# Designing a minibinder against a DUF433 domain-containing protein

The target is a DUF433 domain-containing protein.

Target sequence: MSVQIIHPYVTEVEGVAGGKPVIRGTRTPVRSIVAYHRMGNAAEEIQAKVPHLSLAQIYDALSFYYDHQAEIDADIEANREEYVRGTLDR

Starting binder: MSPEERRARRRRIRLAQSAQWMVGVAIDTVGDDPELAAWGEKRARRLKRRLRRIVREPDAPAELDEIIEEFERLPEEIIREARRRAR

Here is the predicted structure of the unmutated complex.
């Protein structure tokens, strides 16, 4: 018998972040951690910006991202579009 | 408007949108503190309305630069307050 522990800090909760992946026990979306990561922040720099998370949670979110890159990249883009809607130069 | 001026304006608008989005990222990360999230959302909405107005005008590079700076400062303010509350 084998035990797999894959992304123990990442979950999806109905009604939280539109059902998108979050850090378990928080409302912090994985897409937000990844956004900081893609901007060039090291895990410790992300923790300084999101002080309620441990490095274990942050690294687990990044591990989840690299297992689900297309999904999280799409979530990031959809979230960005929602924020900038109506501010584009037509 | 010259092609060069059009490219510069597009670059500024893209910078403003990126900065606007980073405010959203900061607000999402403090969503466990609803008072702080609401404070940030109110300020982000005010800046978004100013940006929306300026984007519709022919050319306002100085005002656009000011809005970019305000959007860039806001995530730092939100994060600083989150750290203070965590103490």
């Amino acid at each position: 018998m084998s035990v797999q522990i894959i992304h123990p800090y990442v979950t999806e909760v109905e009604g939280v972040a539109g059902g998108k992946p979050v850090i378990r026990g928080t409302r912090t979306p994985v897409r937000s951690i990844v956004a900081y990561h893609r901007m060039g922040n090291a895990a410790e720099e992300i923790q300084a910006k999101v002080p309620h998370l441990s490095l274990a949670q942050i690294y687990d979110a990044l591990s989840f991202y690299y297992d689900h890159q297309a999904e999280i990249d799409a979530d990031i883009e959809a979230n960005r579009e929602e924020y900038v809607r109506g501010t584009l130069d037509r | 408007m010259s092609p060069e001026e059009r490219r510069a304006r597009r670059r500024r608008i893209r910078l403003a949108q990126s900065a606007q989005w980073m405010v959203g990222v900061a607000i999402d990360t403090v969503g466990d503190d609803p008072e702080l999230a609401a404070w940030g959302e109110k300020r982000a909405r005010r800046l978004k309305r100013r940006l929306r107005r300026i984007v519709r005008e022919p050319d306002a590079p100085a005002e656009l630069d000011e809005i970019i700076e305000e959007f860039e400062r806001l995530p730092e303010e939100i994060i600083r307050e989150a750290r203070r509350r965590a103490r």

All structures and effects described here come from computation, and none was measured in an experiment.

## Trial 1: What does Gly24→Val/Arg83→Ile do?

In the binder's first helix, the Gly24 backbone hydrogen-bonds to target Tyr83. In its third helix, Arg83 hydrogen-bonds to the backbone of target Ala48 and rests against Pro51.

Result: Predicted affinity falls sharply, so the starting design stays. Val24 leans on target Tyr83 and Ile83 only grazes Ala48. Both positions lose their hydrogen bonding, and either could be responsible.

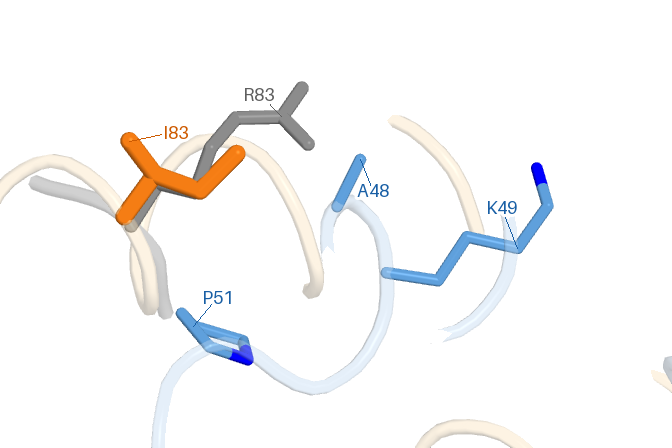
Arg83→Ile near target Ala48, Lys49 and Pro51, with the old side chain gray, the new one orange and target residues blue. The close-ups each come from a single predicted structure, whose polar contacts are dashed; only those that persist from model to model count as bonds in the text.

## Trial 2: How does Trp21→Phe fare?

Trp21, in helix 1, lies against target Ala35, Ile76 and Arg80 and hydrogen-bonds to Asn79.

Result: The substitution is predicted to weaken binding and is dropped. Phenylalanine keeps the packing partners but lacks the hydrogen bond. A smaller ring with no polar group may suit this partly polar site less well.

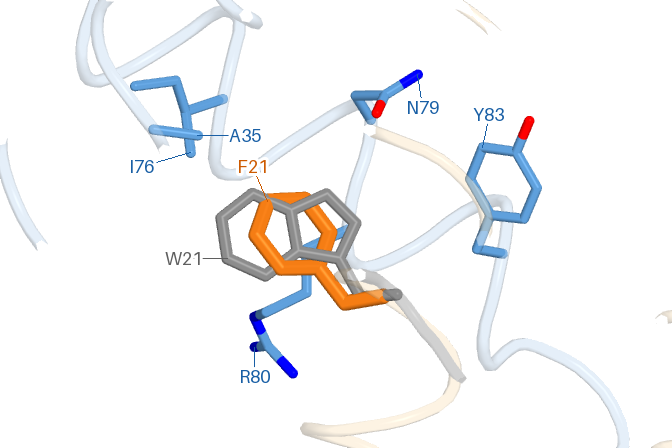
Trp21→Phe among target Ala35, Ile76, Asn79, Arg80 and Tyr83.

## Trial 3: What comes of Gln17→Leu/Arg52→Lys?

Gln17, in helix 1, touches target Val84 and Leu88. Arg52, in helix 2, skims target Arg85, Gly86 and Thr87.

Result: Predicted affinity rises, and both substitutions carry forward. Leu17 nestles against target Val84, Thr87 and Leu88, a largely nonpolar patch that plausibly suits it. Lys52 settles on target Gly86 and Thr87, and binder Val55 reaches target Leu88. This trial cannot divide the credit.

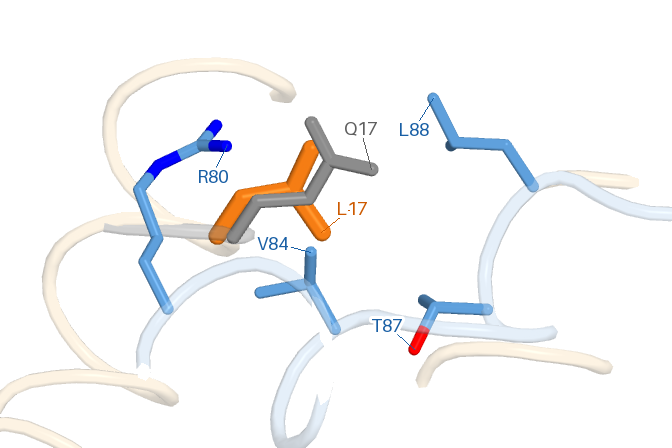
Gln17→Leu beside target Arg80, Val84, Thr87 and Leu88.

## Trial 4: What happens with Arg83→Gln?

In the best design so far, binder Arg83 makes no consistent contact with the target.

Result: This is predicted to strengthen binding and is kept. Gln83 hydrogen-bonds to the backbone of target Ala48. Binder Ala82 and Ala86 now meet target Pro51, and binder Asp28 gains a hydrogen bond to target Asn79. The shorter polar side chain may let helix 3 sit more snugly.

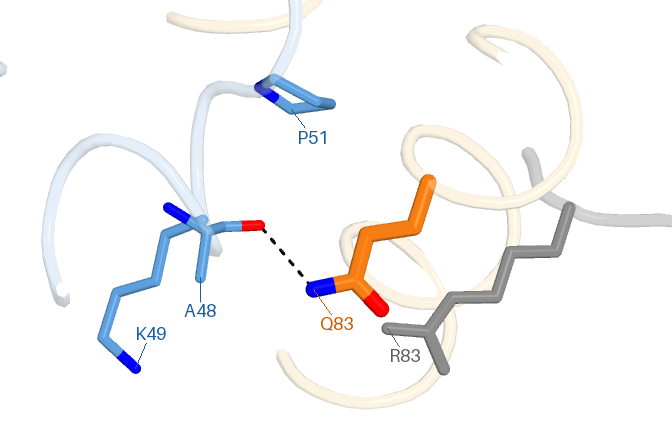
Arg83→Gln near target Ala48, Lys49 and Pro51, with the old binder overlaid on the new pose.

## Trial 5: What does Leu17→Gln change?

Binder Leu17 contacts target Val84, Thr87 and Leu88. This substitution restores the original residue while retaining binder Lys52 and Gln83.

Result: It brings a predicted loss, so leucine stays. Gln17 still touches target Val84 and hydrogen-bonds to Thr87, but leaves Leu88. Nonpolar packing appears to be worth more here than added hydrogen bonds.

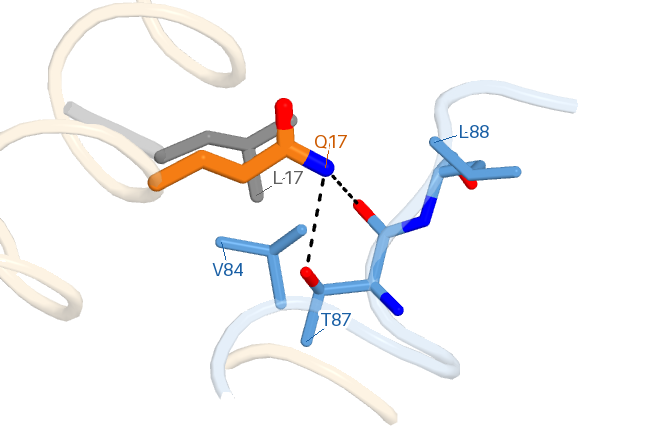
Leu17→Gln beside target Val84, Thr87 and Leu88.

## Trial 6: How does Arg50→Glu play out?

This reverses a charge in helix 2, where Arg50 has no lasting target contact.

Result: Predicted affinity is about the same, and arginine is retained. Glu50 finds no regular partner either, which probably explains the indifference despite some reshuffled contacts elsewhere.

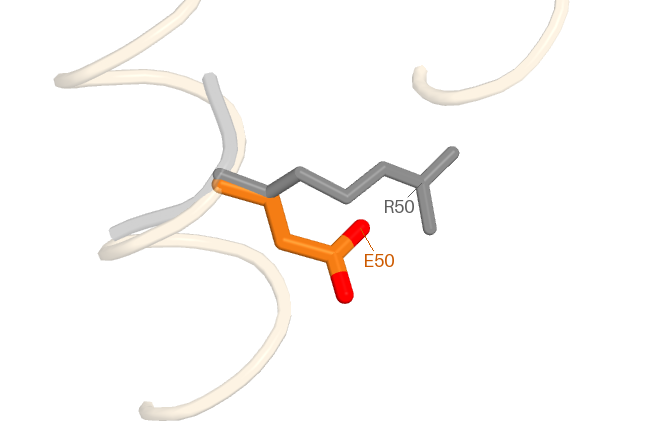
Arg50→Glu, with no target residue near enough to draw.

## Trial 7: What is the effect of Gln83→Met?

Binder Gln83 hydrogen-bonds to the backbone of target Ala48. Methionine is similar in length but nonpolar.

Result: The predicted loss is large, and glutamine stays. Met83 has no stable hold on the target, and binder Ala82 and Ala86 leave target Pro51. This suggests that glutamine's amide helps secure the end of helix 3.

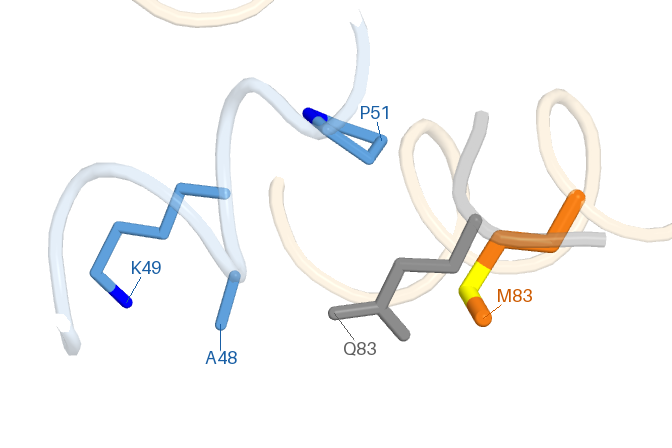
Gln83→Met near target Ala48, Lys49 and Pro51.

## Trial 8: What follows from Trp21→Asp/Gln83→Ile?

Binder Trp21 contacts target Ala35, Ile76, Asn79 and Arg80, while binder Gln83 bonds to the backbone of target Ala48.

Result: The pair is predicted to weaken binding greatly and is discarded. The binder cannot be placed reliably, so its new contacts are unknown. Losing a broad ring and losing an amide are both plausible causes.

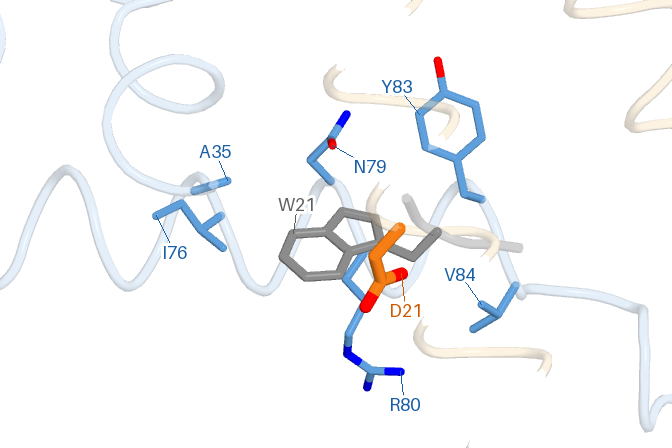
Trp21→Asp overlaid on the earlier design's pose, among target Ala35, Ile76, Asn79, Arg80, Tyr83 and Val84.

## Trial 9: How does Gly24→Ser/Ala26→Glu fare?

In helix 1, the Gly24 backbone hydrogen-bonds to target Tyr83, and Ala26 brushes target Tyr36.

Result: Predicted affinity falls steeply, and neither substitution is kept. Glu26 gains a hydrogen bond to target Tyr36, while Ser24 trades its bond to Tyr83 for packing. As in trial 1, a side chain at binder position 24 may crowd that tyrosine, though neither trial isolates the effect.

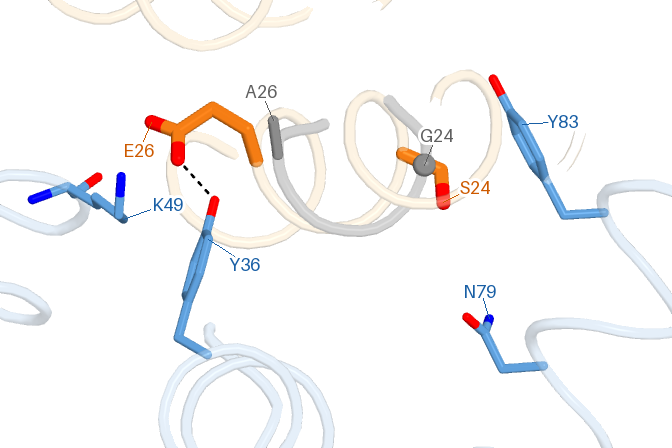
Gly24→Ser/Ala26→Glu with target Tyr36, Lys49, Asn79 and Tyr83.

## Trial 10: What does Leu17→Val do?

Binder Leu17 covers target Val84, Thr87 and Leu88. Valine is also nonpolar, but shorter.

Result: Predicted binding is essentially unchanged, so leucine remains. Val17 reaches the same partners plus target Tyr83. Nonpolar character seems to matter more here than exact shape.

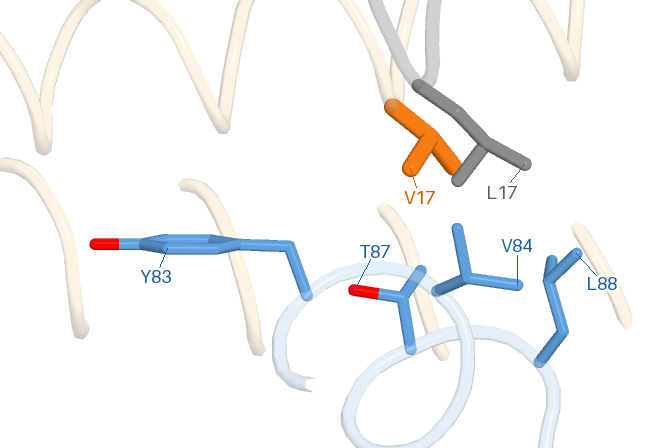
Leu17→Val beside target Tyr83, Val84, Thr87 and Leu88.

## Trial 11: What happens with Asp28→Gln?

Asp28, in helix 1, forms a salt bridge with target Arg31, hydrogen-bonds to Asn79 and Tyr83, and rests on Pro29.

Result: A large predicted loss leaves aspartate in place. Gln28 still touches target Pro29 and hydrogen-bonds to Arg31 and Ser32, but no longer to Asn79 or Tyr83. A neutral amide cannot form the salt bridge, which is probably much of the cost.

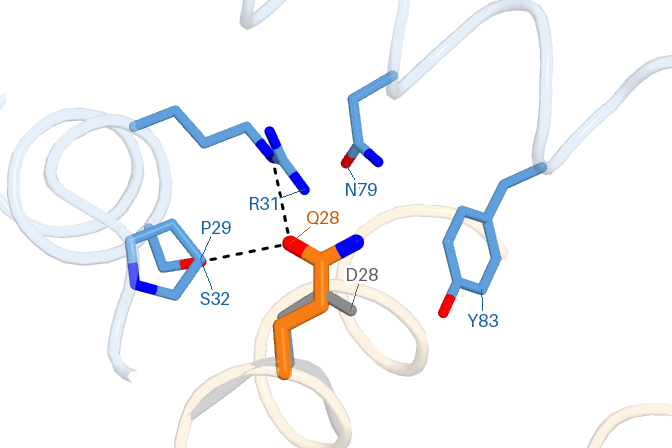
Asp28→Gln among target Pro29, Arg31, Ser32, Asn79 and Tyr83.

## Trial 12: What comes of Leu17→Lys/Val25→Ser?

Binder Leu17 lies on target Val84, Thr87 and Leu88. Further along helix 1, Val25 sits against target Ser32, Ala35 and Tyr36.

Result: Binding is predicted to weaken severely, and the pair is dropped. The binder shifts, with Ser25 now hydrogen-bonding to target Thr28 and His52. Lys17 touches target Val84 and bonds to the Arg80 backbone. One or both of the nonpolar residues probably helped keep the helix in position.

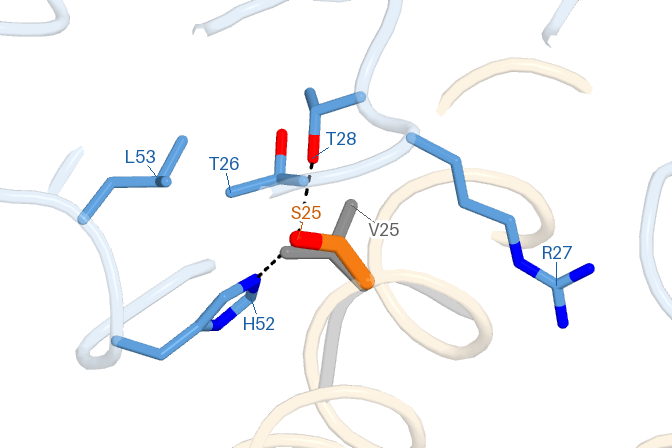
Val25→Ser near target Thr26, Arg27, Thr28, His52 and Leu53, with the old binder overlaid on the new pose.

## Trial 13: What does Ala86→Gly change?

Near the end of helix 3, Ala86 touches target Pro51. Glycine removes its methyl group.

Result: Predicted affinity falls, so alanine stays. Gly86 makes no persistent contact, and binder Ala82 also loses target Pro51. Reduced packing and glycine's tendency to loosen helices could both contribute.

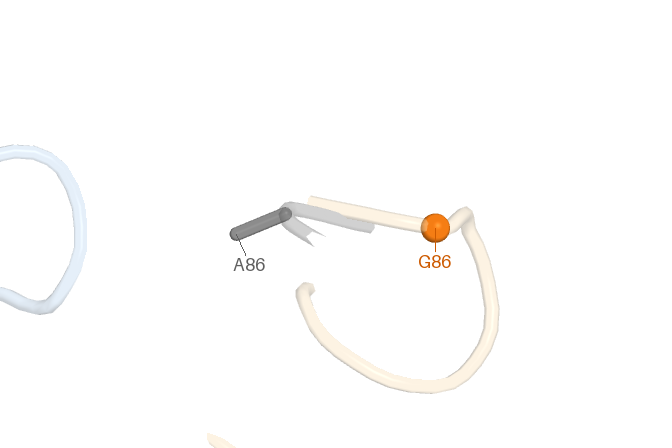
Ala86→Gly, with the old binder overlaid on the new pose and no target residue near enough to draw.

## Trial 14: How does Gln20→Leu play out?

Gln20, in helix 1, hydrogen-bonds to target Thr87 and the Tyr83 backbone, and touches Val84.

Result: The substitution is predicted to weaken binding and is set aside. Leu20 lies against target Tyr83, and binder Asp28 loses its hydrogen bond to that residue. Packing apparently cannot replace the amide's polar contacts.

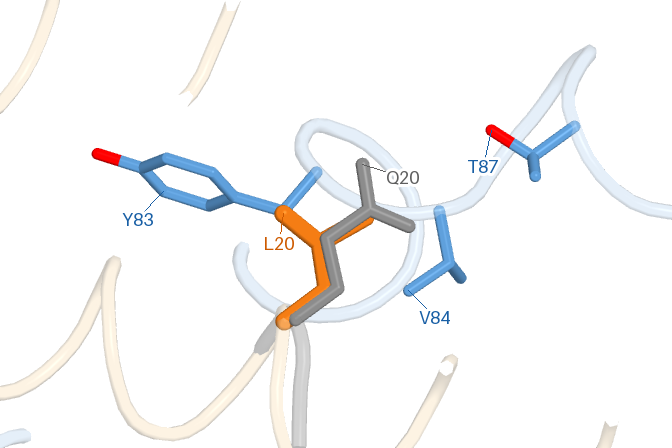
Gln20→Leu beside target Tyr83, Val84 and Thr87.

## Trial 15: What follows from Met22→Leu/Val55→Asp?

Met22, in helix 1, contacts target Tyr36 and Met39. Val55, in helix 2, meets target Leu88.

Result: Predicted affinity falls a long way, and neither substitution carries forward. No trustworthy bound arrangement emerges, so contacts cannot explain the loss. A charge beside target Leu88 could be costly, but so could losing methionine's flexible reach.

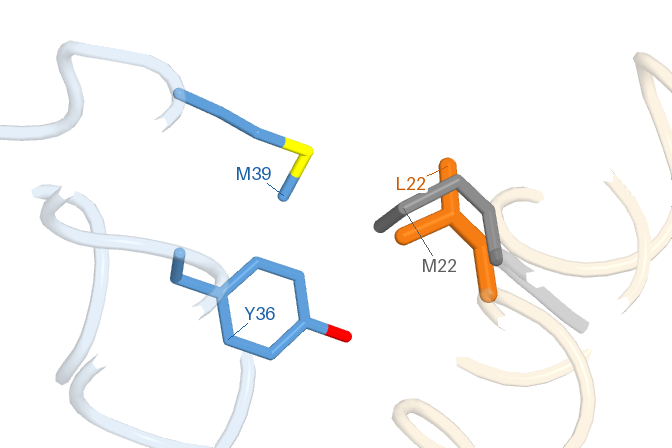
Met22→Leu beside target Tyr36 and Met39.

## Trial 16: What is the effect of Trp21→Tyr?

Binder Trp21 spans target Ala35, Ile76 and Arg80 and hydrogen-bonds to Asn79.

Result: Predicted affinity holds roughly level, and tryptophan is retained. Tyr21 keeps only the contact with target Arg80, so the contacts do not explain why it is tolerated when phenylalanine is not. An aromatic side chain with a polar group may be what suits the site.

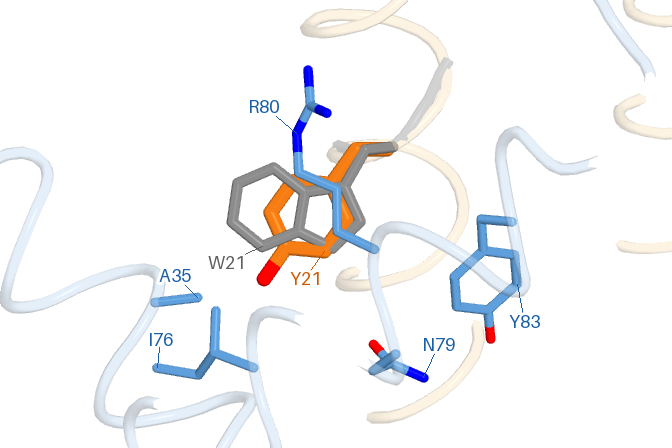
Trp21→Tyr among target Ala35, Ile76, Asn79, Arg80 and Tyr83.

## Trial 17: What does Ala26→Val/Gln83→Ile do?

Binder Ala26 lightly touches target Tyr36, and binder Gln83 hydrogen-bonds to the backbone of target Ala48.

Result: The pair gives a large predicted loss and is discarded. Val26 still only brushes target Tyr36, while Ile83 loses the hydrogen bond and just grazes Pro51. Trial 7 makes the missing amide a plausible cause, though valine may contribute.

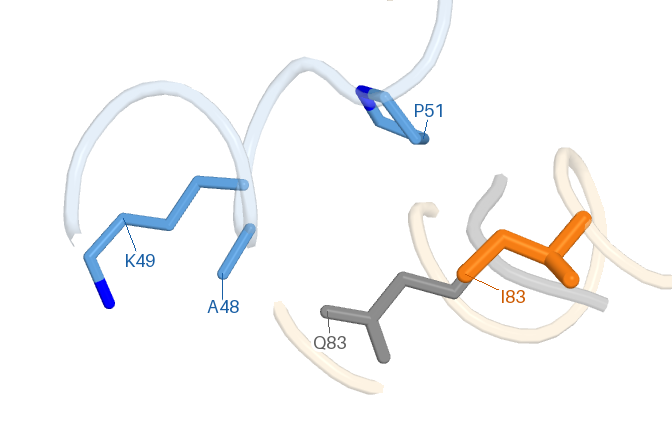
Gln83→Ile near target Ala48, Lys49 and Pro51.

## Trial 18: How does Gln20→Tyr/Gln83→Phe fare?

Binder Gln20 hydrogen-bonds to target Thr87 and the Tyr83 backbone and touches Val84. Binder Gln83 bonds to the backbone of target Ala48.

Result: Predicted affinity falls, and both glutamines stay. Tyr20 rests on target Tyr83, and Phe83 on target Ala48 and Pro51. The rings seem not to repay the lost hydrogen bonds, although their separate effects are unknown.

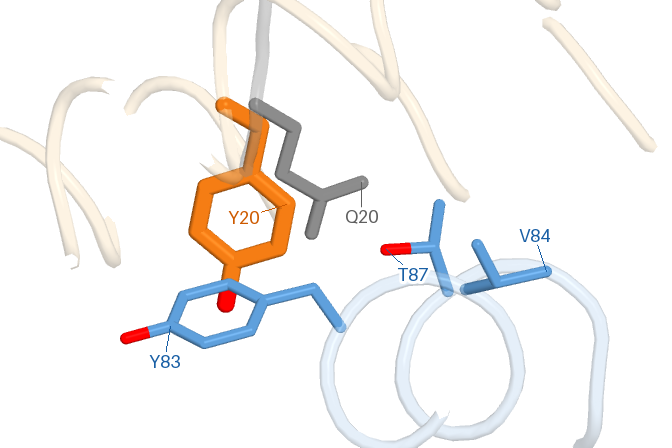
Gln20→Tyr beside target Tyr83, Val84 and Thr87.

## Trial 19: What happens with Gly31→Gln?

Gly31, in the loop after helix 1, makes only glancing contact with target Arg27.

Result: A predicted gain makes this the best design so far. Gln31 lies against target Arg27, probably adding contact surface that glycine cannot supply.

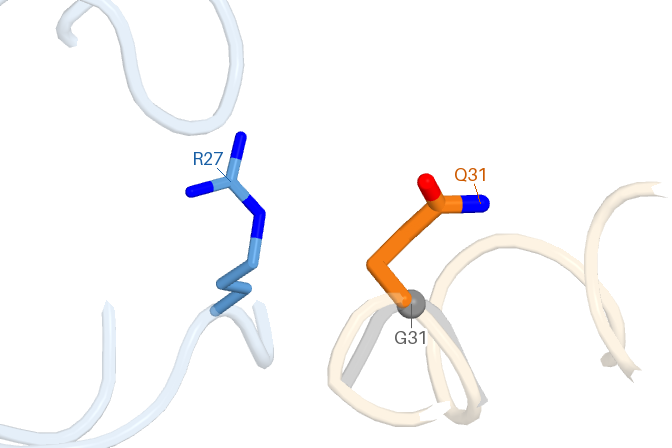
Gly31→Gln beside target Arg27.

## The final design

The overall best design carries Gln17→Leu/Gly31→Gln/Arg52→Lys/Arg83→Gln and is predicted to bind far more strongly than the starting one.

Final binder: MSPEERRARRRRIRLALSAQWMVGVAIDTVQDDPELAAWGEKRARRLKRRLKRIVREPDAPAELDEIIEEFERLPEEIIREAQRRAR

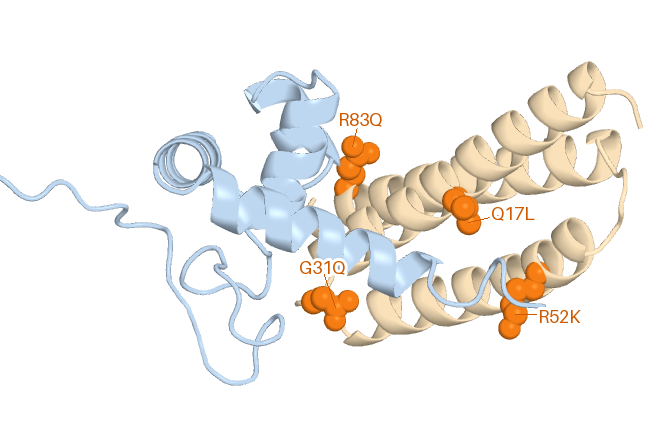
The final complex, with the target pale blue, the binder pale orange and side chains that differ from the start as orange spheres.

## What this target wants from a binder

Helix 1 carries much of the modelled interface. The predictions favor leucine or valine at binder position 17, against target Val84 and Leu88, and a hydrogen-bonding glutamine at 20. At 21 they favor tryptophan or tyrosine, although Trp21's bond to target Asn79 is absent from the final model and may be dispensable. At 28 they favor a negatively charged aspartate facing target Arg31.

In helix 3, the predictions favor glutamine at 83 for the backbone of target Ala48, and alanine at 86 against target Pro51. In the loop, they prefer glutamine to glycine at binder position 31. Binder Met22, Gly24, Val25, Lys52 and Val55 also line the interface and are reasonable to keep, but none of these positions is tested alone.

The predictions argue against replacing the amides at binder positions 20 and 83 with nonpolar side chains, or placing glutamine at 17 or 28, phenylalanine at 21 or glycine at 86. Overall, they favor nonpolar side chains on the target's nonpolar patches and polar ones where its backbone or charges offer a partner.